The target is the ribosome-associated translation inhibitor RaiA from a Candidatus Woesearchaeota archaeon.

Target sequence: MTDEVITLGGNIELSGFREVEKINNVVINKIVGNYARKFKDSCSNFEKLHLQLKHIGSENKQVELHAKVTDNGKVFASQVVDRNLYFALDAVLKKIKAEIDK

Starting nanobody, numbered sequentially along the chain: QVQLVESGGGLVQAGDSLRLSCAASGLTDSNYAMGWFRQAPGREREFVASINLSGDNTYGTDSVKGRFAISRDNAKNTMYLQMNSLKPEDTAVYYCAAGYFVGYDGHVDYWGQGTQVTVSS

Here is the predicted structure of the unmutated complex.
């Protein structure tokens, strides 16, 4: 089943987040928004942030997050696996921010 | 400079419909989005729905899914919230929001003044 893409800003899209947004949207949106602001401030032309969430592992207890930021045609991508969704969100986006800042 | 003006609120009965409007000026950045938040008495302002400026990507929270529809008329620079099957729980001040990220209260760049929606049982 293809999950509905969630739009939280002009160029900010979340795939696979429907169920977690239903439960914890305030915390997820706060974290995503913090980094979206950072990308807007540091990118020369922030074009898109896309996050994709998958549940993996035994009993679906782990999350796999893929993040992609497009800045002026250049693509930055990262992924992490963690049991804690909020730690995974921070980690995957922080890795991209570090790559943009180089 | 960005200005947002809401209209269309009022007092209605449960089961009724209302359409809220948000007239926008100064939204020239193509990366901006618009959205609706609402605040019931004694509660925190909560995200309801969002739409990008082209109008082709929308999202509404689970509490309003199937009942509320967000849309835009780009010729008029106006965003709408069509609210159907209203319930007393929908009673709140509804705020138009605009900016770079509209998914969380603390990251919204521009707010309207709000329009009261009251749904009596």

All structures and binding outcomes here are computational estimates, and none has been measured.

## Variant 1: Positions 31, 32 and 57

The binder receives Asn31Arg + Tyr32Phe + Asn57Asp. In CDR1, Asn31 only brushes target Gly10, Asn11, Lys40 and Phe46, and Tyr32 grazes target Gly10. In CDR2, Asn57 rests against target Thr7.

Relative to the starting design, this variant is predicted to bind better, and it becomes the current lead. Arg31 makes a backbone-to-backbone hydrogen bond with target Gly10 and also bonds to the backbone of target Phe46. Phe32 remains peripheral, while Asp57 sits near the like-charged target Glu13. The new hydrogen bonds could explain the gain, but no replacement is tested alone.

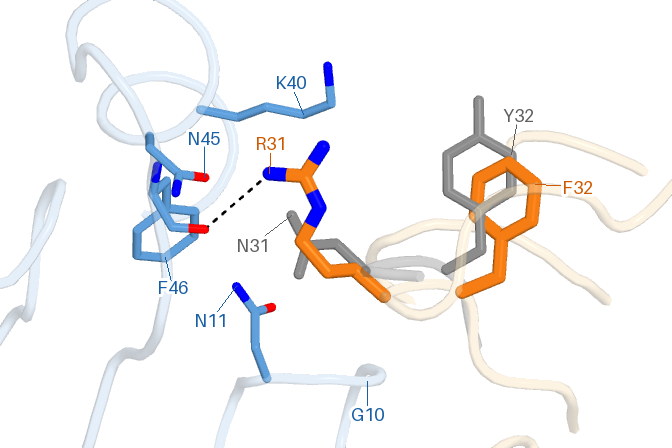
Asn31Arg + Tyr32Phe, with old side chains in gray, new ones in orange, and target Gly10, Asn11, Lys40 and Phe46 in blue. These views use one predicted model apiece and draw its polar contacts as dashes; the text goes by what most predictions agree on, which may be fewer bonds.

## Variant 2: Positions 32, 50 and 59

Phe32Tyr + Ser50Glu + Tyr59Ala alters a light contact with target Gly10, a hydrogen bond to the backbone of target Thr7 and packing against target Ile6, respectively.

Our calculations indicate that the combination strongly disfavors complex formation. No reliable bound arrangement emerges, so new contacts cannot be read. Glutamate may be too long for serine's hydrogen bond, and alanine would cover less surface than tyrosine.

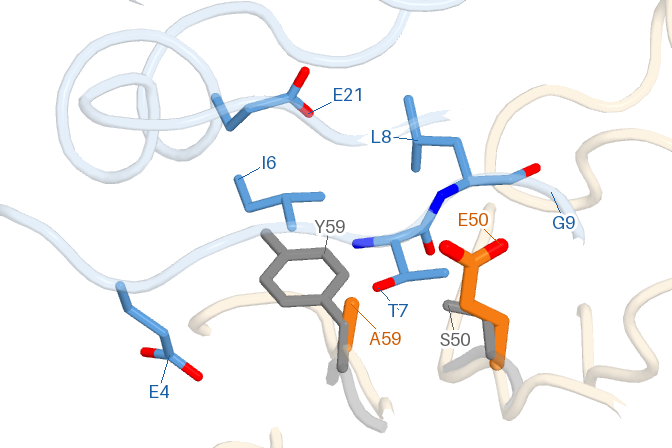
Tyr59Ala + Ser50Glu, overlaid on the lead's pose beside target Ile6, Thr7 and Leu8.

## Variant 3: Position 107

His107Tyr changes a CDR3 residue that lies against target Gly33 and Asn34, hydrogen bonding to Asn34 itself and to the backbones of target Lys30 and Asn34.

With this replacement, the modelled interaction is reinforced, and the variant becomes the current lead. Tyr107 loses those hydrogen bonds but lies along target Lys30, Gly33, Asn34 and Arg37. Glycine leaves a flat patch on this helix, and the larger ring probably covers it better while reaching the long side chains on either side.

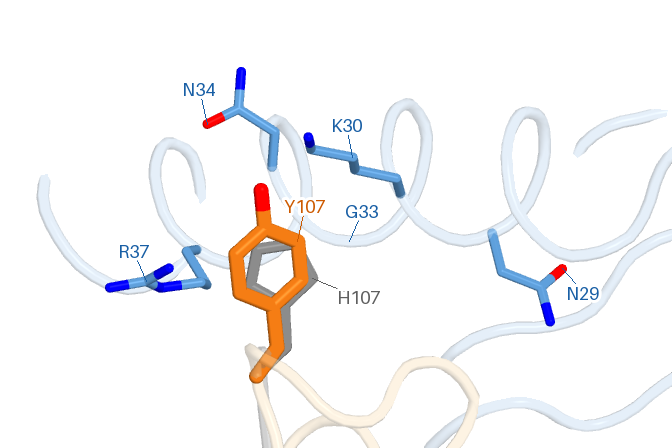
His107Tyr with target Lys30, Gly33, Asn34 and Arg37.

## Variant 4: Positions 50, 59 and 103

This variant carries Ser50Ile + Tyr59Phe + Gly103Ile. In the current lead, Ser50 bonds to the target's Thr7 backbone, Tyr59 contacts target Ile6 and Arg18, and the Gly103 backbone hydrogen bonds to target Asn29.

The expectation is that these replacements greatly weaken binding. The binder cannot be placed with confidence. Isoleucine has no hydroxyl to offer at position 50 and may crowd position 103, though the effects cannot be separated.

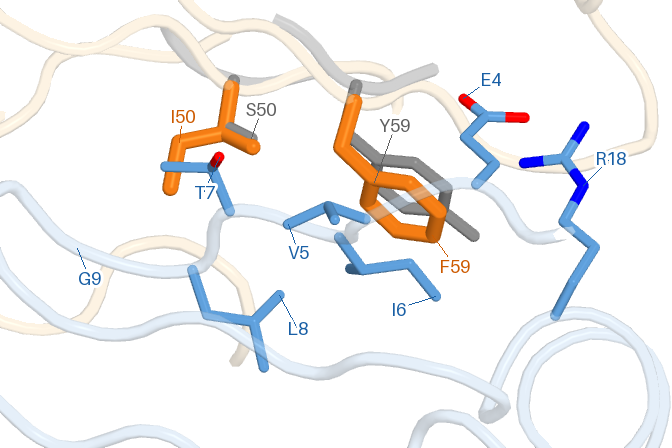
Tyr59Phe + Ser50Ile, overlaid on the lead's pose near target Ile6, Thr7 and Arg18.

## Variant 5: Positions 58, 103 and 104

In Thr58Ile + Gly103Leu + Tyr104Gln, the outgoing threonine grazes target Val5, the glycine bonds to target Asn29, and the tyrosine lies against target Val26, Asn29 and Lys30.

The resulting binder is a far weaker predicted hit than the current lead, with no dependable docking geometry. Added bulk at 103 and loss of the ring at 104 are both plausible causes.

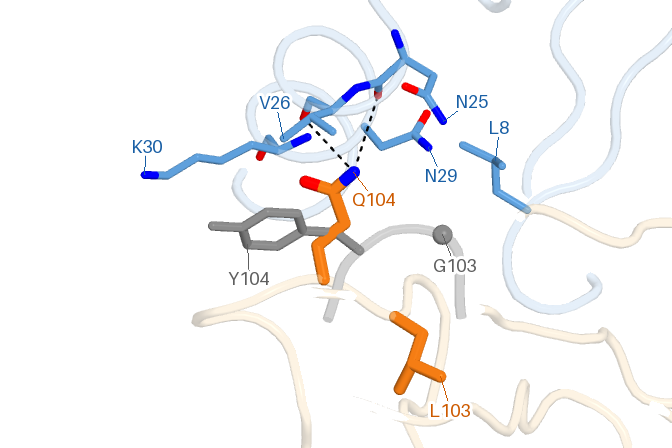
Tyr104Gln + Gly103Leu with target Val26, Asn29 and Lys30.

## Variant 6: Position 104

Tyr104Ser alone replaces the ring that rests on target Val26, Asn29 and Lys30.

Relative to the current lead, it is predicted to bind far worse. Serine still contacts target Asn29 and Lys30 but no longer reaches Val26. Elsewhere, binder Arg31 gains a hydrogen bond to target Asn45 and binder Phe101 meets target Ala36, while binder Lys65 loses its salt bridge to target Glu4. The ring's nonpolar coverage probably matters more than the contacts gained.

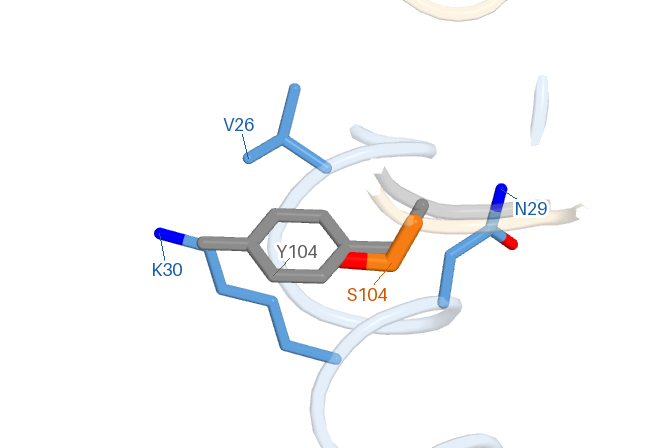
Tyr104Ser with target Val26, Asn29 and Lys30.

## Variant 7: Positions 32, 103 and 107

Phe32His + Gly103Tyr + Tyr107Ile changes the residues that brush target Gly10, bond to target Asn29 and cover the target helix from Lys30 to Arg37.

Our calculations indicate that complex formation is strongly disfavored, and they yield no trustworthy placement. Tyrosine may not fit in glycine's space, and branched isoleucine may be a poor substitute for a flat ring.

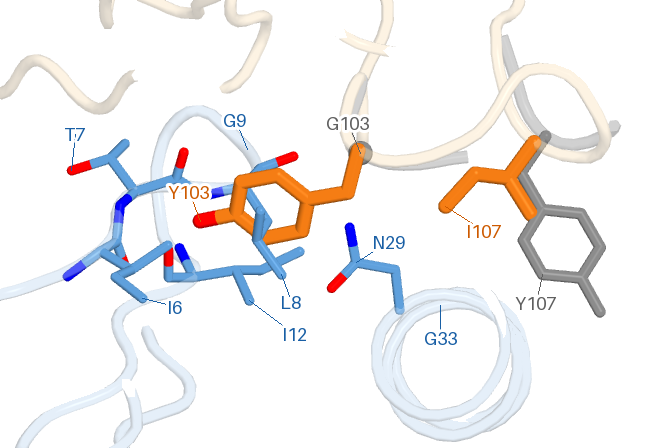
Tyr107Ile + Gly103Tyr, overlaid on the lead's pose near target Leu8, Asn29 and Gly33.

## Variant 8: Position 33

Ala33Val adds two methyl groups to a CDR1 side chain that sits against target Gly9.

With this single replacement, the modelled interaction is severely undermined, and the binding geometry becomes uncertain. Contact with glycine is essentially contact with backbone, so alanine probably fills the available room already.

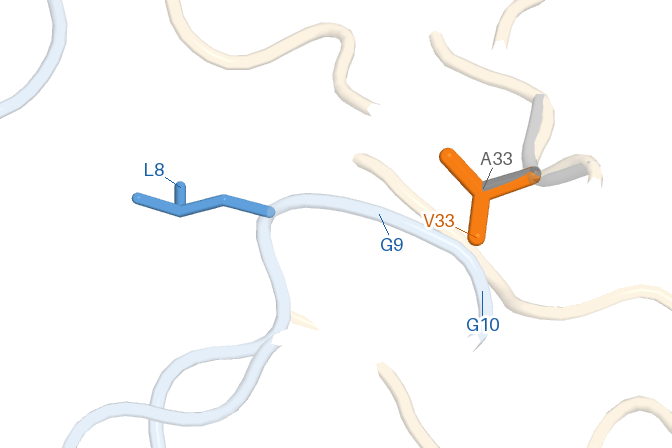
Ala33Val, overlaid on the lead's pose beside target Leu8, Gly9 and Gly10.

## Variant 9: Position 101

Phe101Ile replaces a CDR3 ring that touches both the target's strand residues Leu8 and Ile12 and its helix residues Asn29, Val32 and Gly33.

The expectation is that binding weakens greatly. No convincing complex is obtained. Isoleucine is also hydrophobic, which suggests that this site needs phenylalanine's reach and flat shape as well as its nonpolar character.

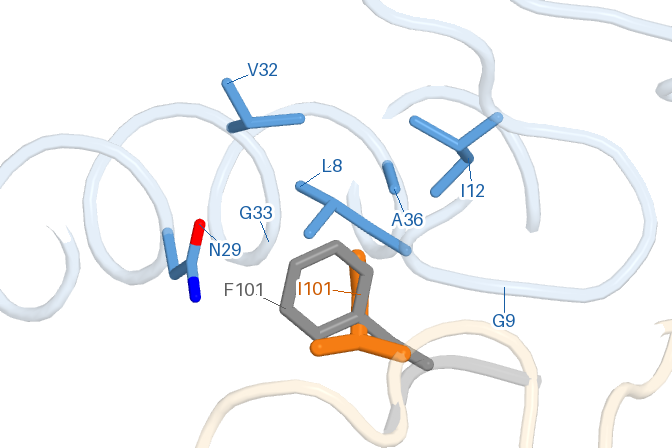
Phe101Ile with target Leu8, Ile12, Asn29, Val32 and Gly33.

## Variant 10: Positions 57, 103 and 104

Here the replacements are Asp57Phe + Gly103Arg + Tyr104His. In the current lead, Asp57 touches target Thr7 near Glu13, Gly103 bonds to target Asn29, and Tyr104 covers target Val26, Asn29 and Lys30.

This binder is a much weaker computed hit, and its position on the target is unresolved. Any relief of charge repulsion at 57 may be outweighed by crowding at 103 or the smaller ring at 104.

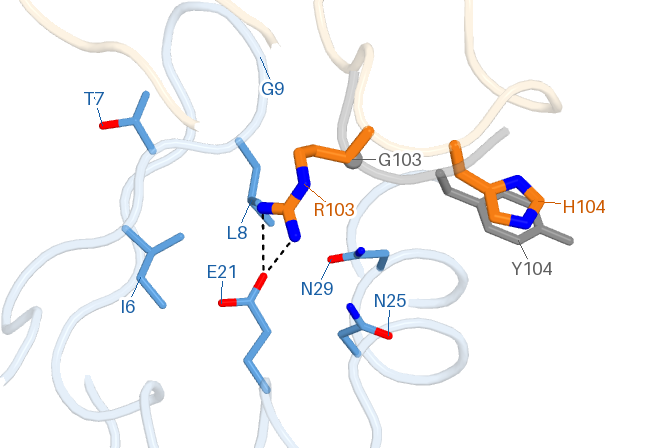
Gly103Arg + Tyr104His with target Leu8, Glu21, Asn25 and Asn29.

## Variant 11: Positions 58, 100 and 107

Thr58Trp + Tyr100Leu + Tyr107Phe alters a glancing contact with target Val5, a ring against target Lys40 and the ring over target Gly33 and its neighbors.

Relative to the current lead, predicted binding is far worse. Without a reliable structure, contacts cannot tell us whether the bulky tryptophan, the missing ring at 100 or the missing hydroxyl at 107 is responsible.

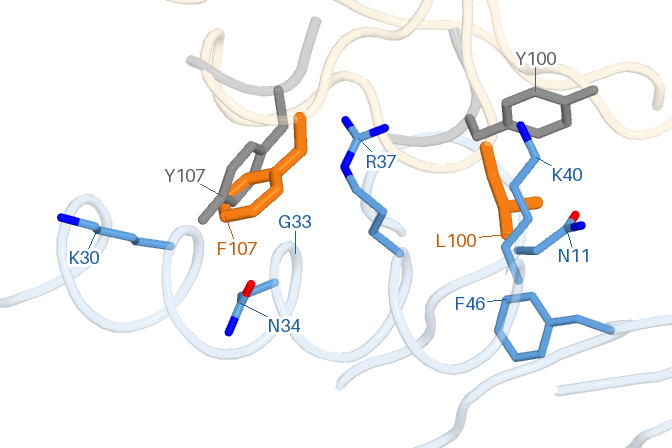
Tyr107Phe + Tyr100Leu with target Gly33, Asn34, Arg37 and Lys40.

## Variant 12: Positions 57, 100 and 103

Asp57Gly + Tyr100Leu + Gly103Asp replaces residues that contact target Thr7, Lys40 and Asn29, respectively.

Our calculations indicate that this set strongly disfavors association, leaving no well-defined complex. Glycine can adopt backbone angles that other residues resist, so aspartate might distort CDR3, although either accompanying replacement could also contribute.

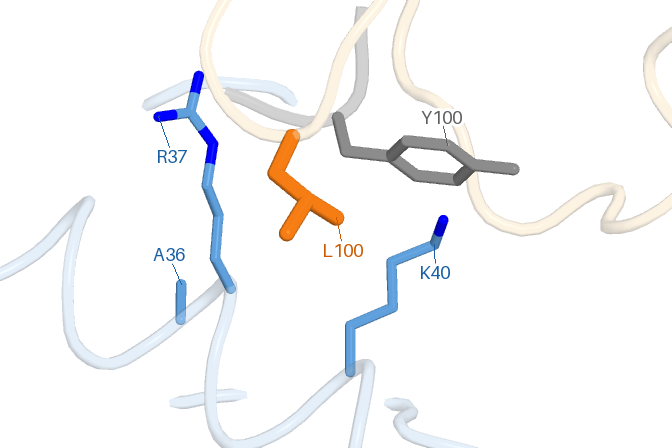
Tyr100Leu with target Ala36, Arg37 and Lys40.

## Variant 13: Positions 31, 50 and 59

This variant combines Arg31Lys + Ser50Gly + Tyr59Arg. Arg31 bonds to target Gly10 and Phe46 and leans on target Asn11. Ser50 bonds to target Thr7, and Tyr59 meets target Ile6 and Arg18.

With these replacements, the predicted interaction is badly undermined, and no placement is credible. Glycine removes the hydrogen-bonding hydroxyl at 50, and binder Arg59 might repel target Arg18. Lysine's own effect remains unknown.

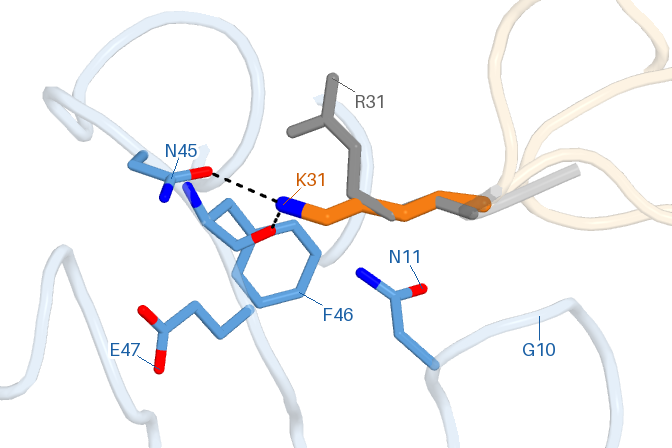
Arg31Lys with target Gly10, Asn11 and Phe46.

## Variant 14: Position 100

Tyr100Ser alone replaces the ring lying against target Lys40.

The expectation is that binding is greatly weakened. Ser100 makes only faint contact with Lys40 and the Leu8 to Ile12 stretch of the target. An aromatic ring can lie along lysine's hydrocarbon stem, and serine is probably too short to do the same.

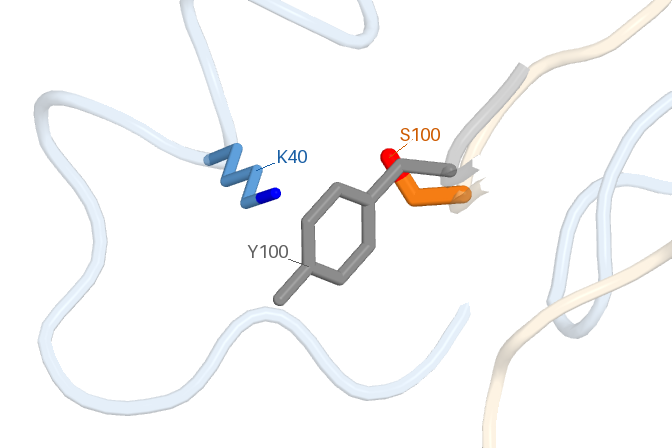
Tyr100Ser with target Lys40.

## Variant 15: Positions 57, 59 and 107

Asp57Asn + Tyr59Leu + Tyr107Trp changes the acid beside target Thr7 and Glu13, the ring on target Ile6 and Arg18, and the ring spanning target Lys30 to Arg37.

This binder is a far weaker predicted hit than the current lead and has no settled bound arrangement. Asparagine was accommodated in the starting design, which points tentatively to the other two replacements.

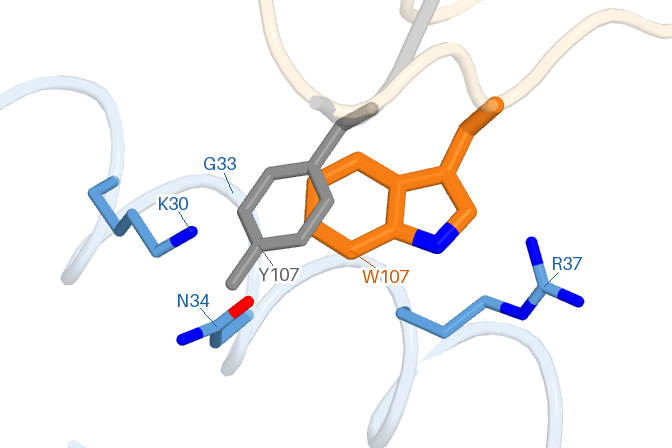
Tyr107Trp with target Lys30, Gly33, Asn34 and Arg37.

## Variant 16: Positions 32, 59 and 104

Phe32Ile + Tyr59Arg + Tyr104Arg replaces three rings: one grazing target Gly10, one on target Ile6 and Arg18, and one on target Val26, Asn29 and Lys30.

Relative to the current lead, the variant is expected to bind far worse. Its contacts cannot be assigned reliably. Lost aromatic packing may be compounded by new positive charges near target Arg18 and Lys30.

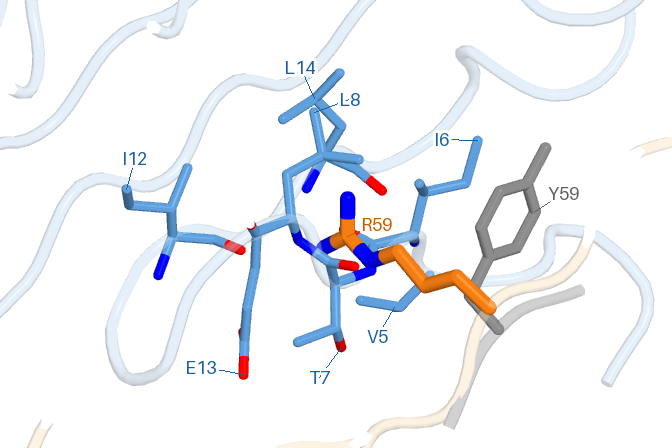
Tyr59Arg, overlaid on the lead's pose near target Ile6, Thr7 and Glu13.

## Variant 17: Positions 32, 100 and 103

Phe32Met + Tyr100Phe + Gly103His affects the light touch on target Gly10, the packing against target Lys40 and the residue bonded to target Asn29.

Our calculations indicate that complex formation is heavily disfavored, with no dependable structure. Every variant that gives position 103 a side chain fares similarly, suggesting a need for glycine, although each carries other replacements too.

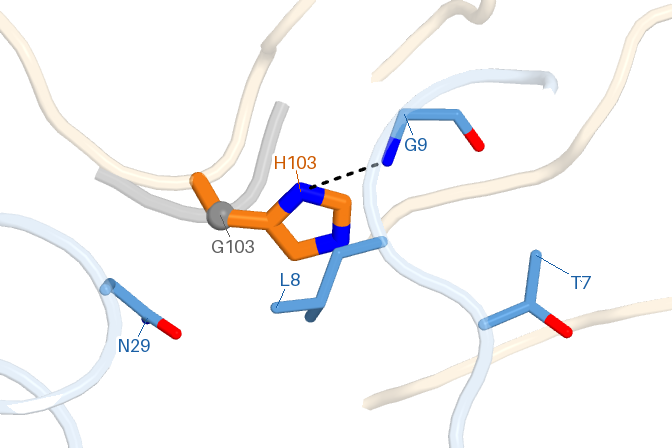
Gly103His with target Thr7, Leu8, Gly9 and Asn29.

## Variant 18: Position 107

Tyr107Trp, now alone, enlarges the ring on target Lys30, Gly33, Asn34 and Arg37.

With this replacement, the modelled interaction is undermined, though less severely than in variant 15. Tryptophan touches the same residues and adds a hydrogen bond to the target's Lys30 backbone, so the contacts do not explain the loss.

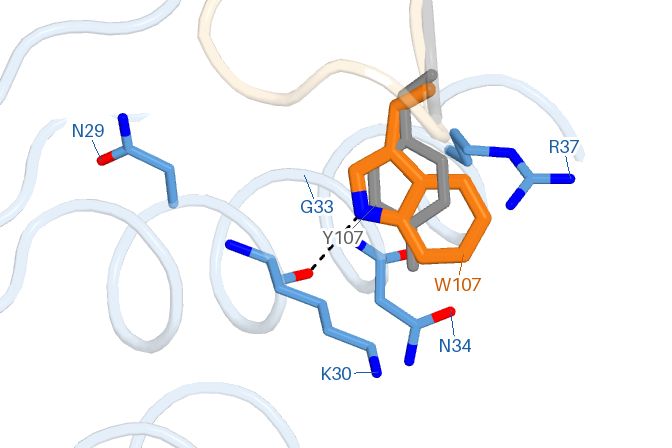
Tyr107Trp with target Asn29, Lys30, Gly33, Asn34 and Arg37.

## The resulting design

The best design is variant 3, which carries Asn31Arg + Tyr32Phe + Asn57Asp + His107Tyr. It is predicted to bind far better than the starting nanobody, with moderate confidence in the modelled interface.

Final sequence: QVQLVESGGGLVQAGDSLRLSCAASGLTDSRFAMGWFRQAPGREREFVASINLSGDDTYGTDSVKGRFAISRDNAKNTMYLQMNSLKPEDTAVYYCAAGYFVGYDGYVDYWGQGTQVTVSS

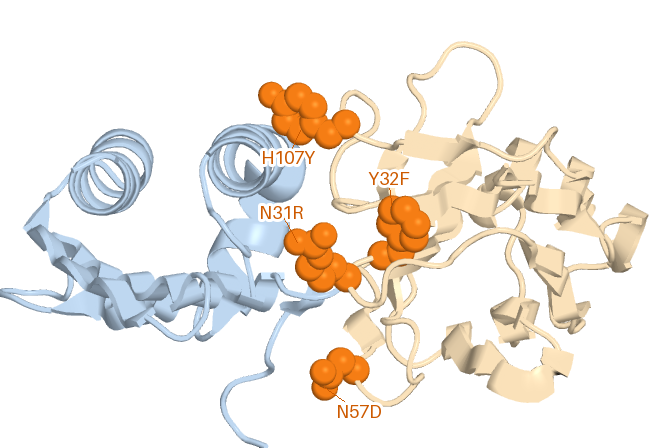
The whole final complex, with the target in pale blue, the binder in pale orange and side chains that differ from the start as orange spheres.

## What this target wants

The predictions favor an aromatic CDR3 spread along the target helix. Binder Phe101 bridges that helix and target Leu8 and Ile12, Tyr104 reaches target Val26, and Tyr100 lies against target Lys40. Replacing any one of these rings with the smaller side chain tested is very costly. At binder position 107, over target Gly33, tyrosine is preferred to histidine and tryptophan, even though both make hydrogen bonds that it lacks.

Along target Thr7 to Gly10, the models favor close backbone contact. Binder Ser50, Val102 and Arg31 supply hydrogen bonds, and position 33 appears to need something as small as alanine. Keeping binder Gly103, Ser50 and Tyr59 also looks prudent, although that evidence comes only from combined replacements. Likewise, Arg31, Phe32 and Asp57 are supported only as a group.

The predictions argue against adding bulk at 33 or 103, trimming the CDR3 rings, or assuming that an extra hydrogen bond makes a better design.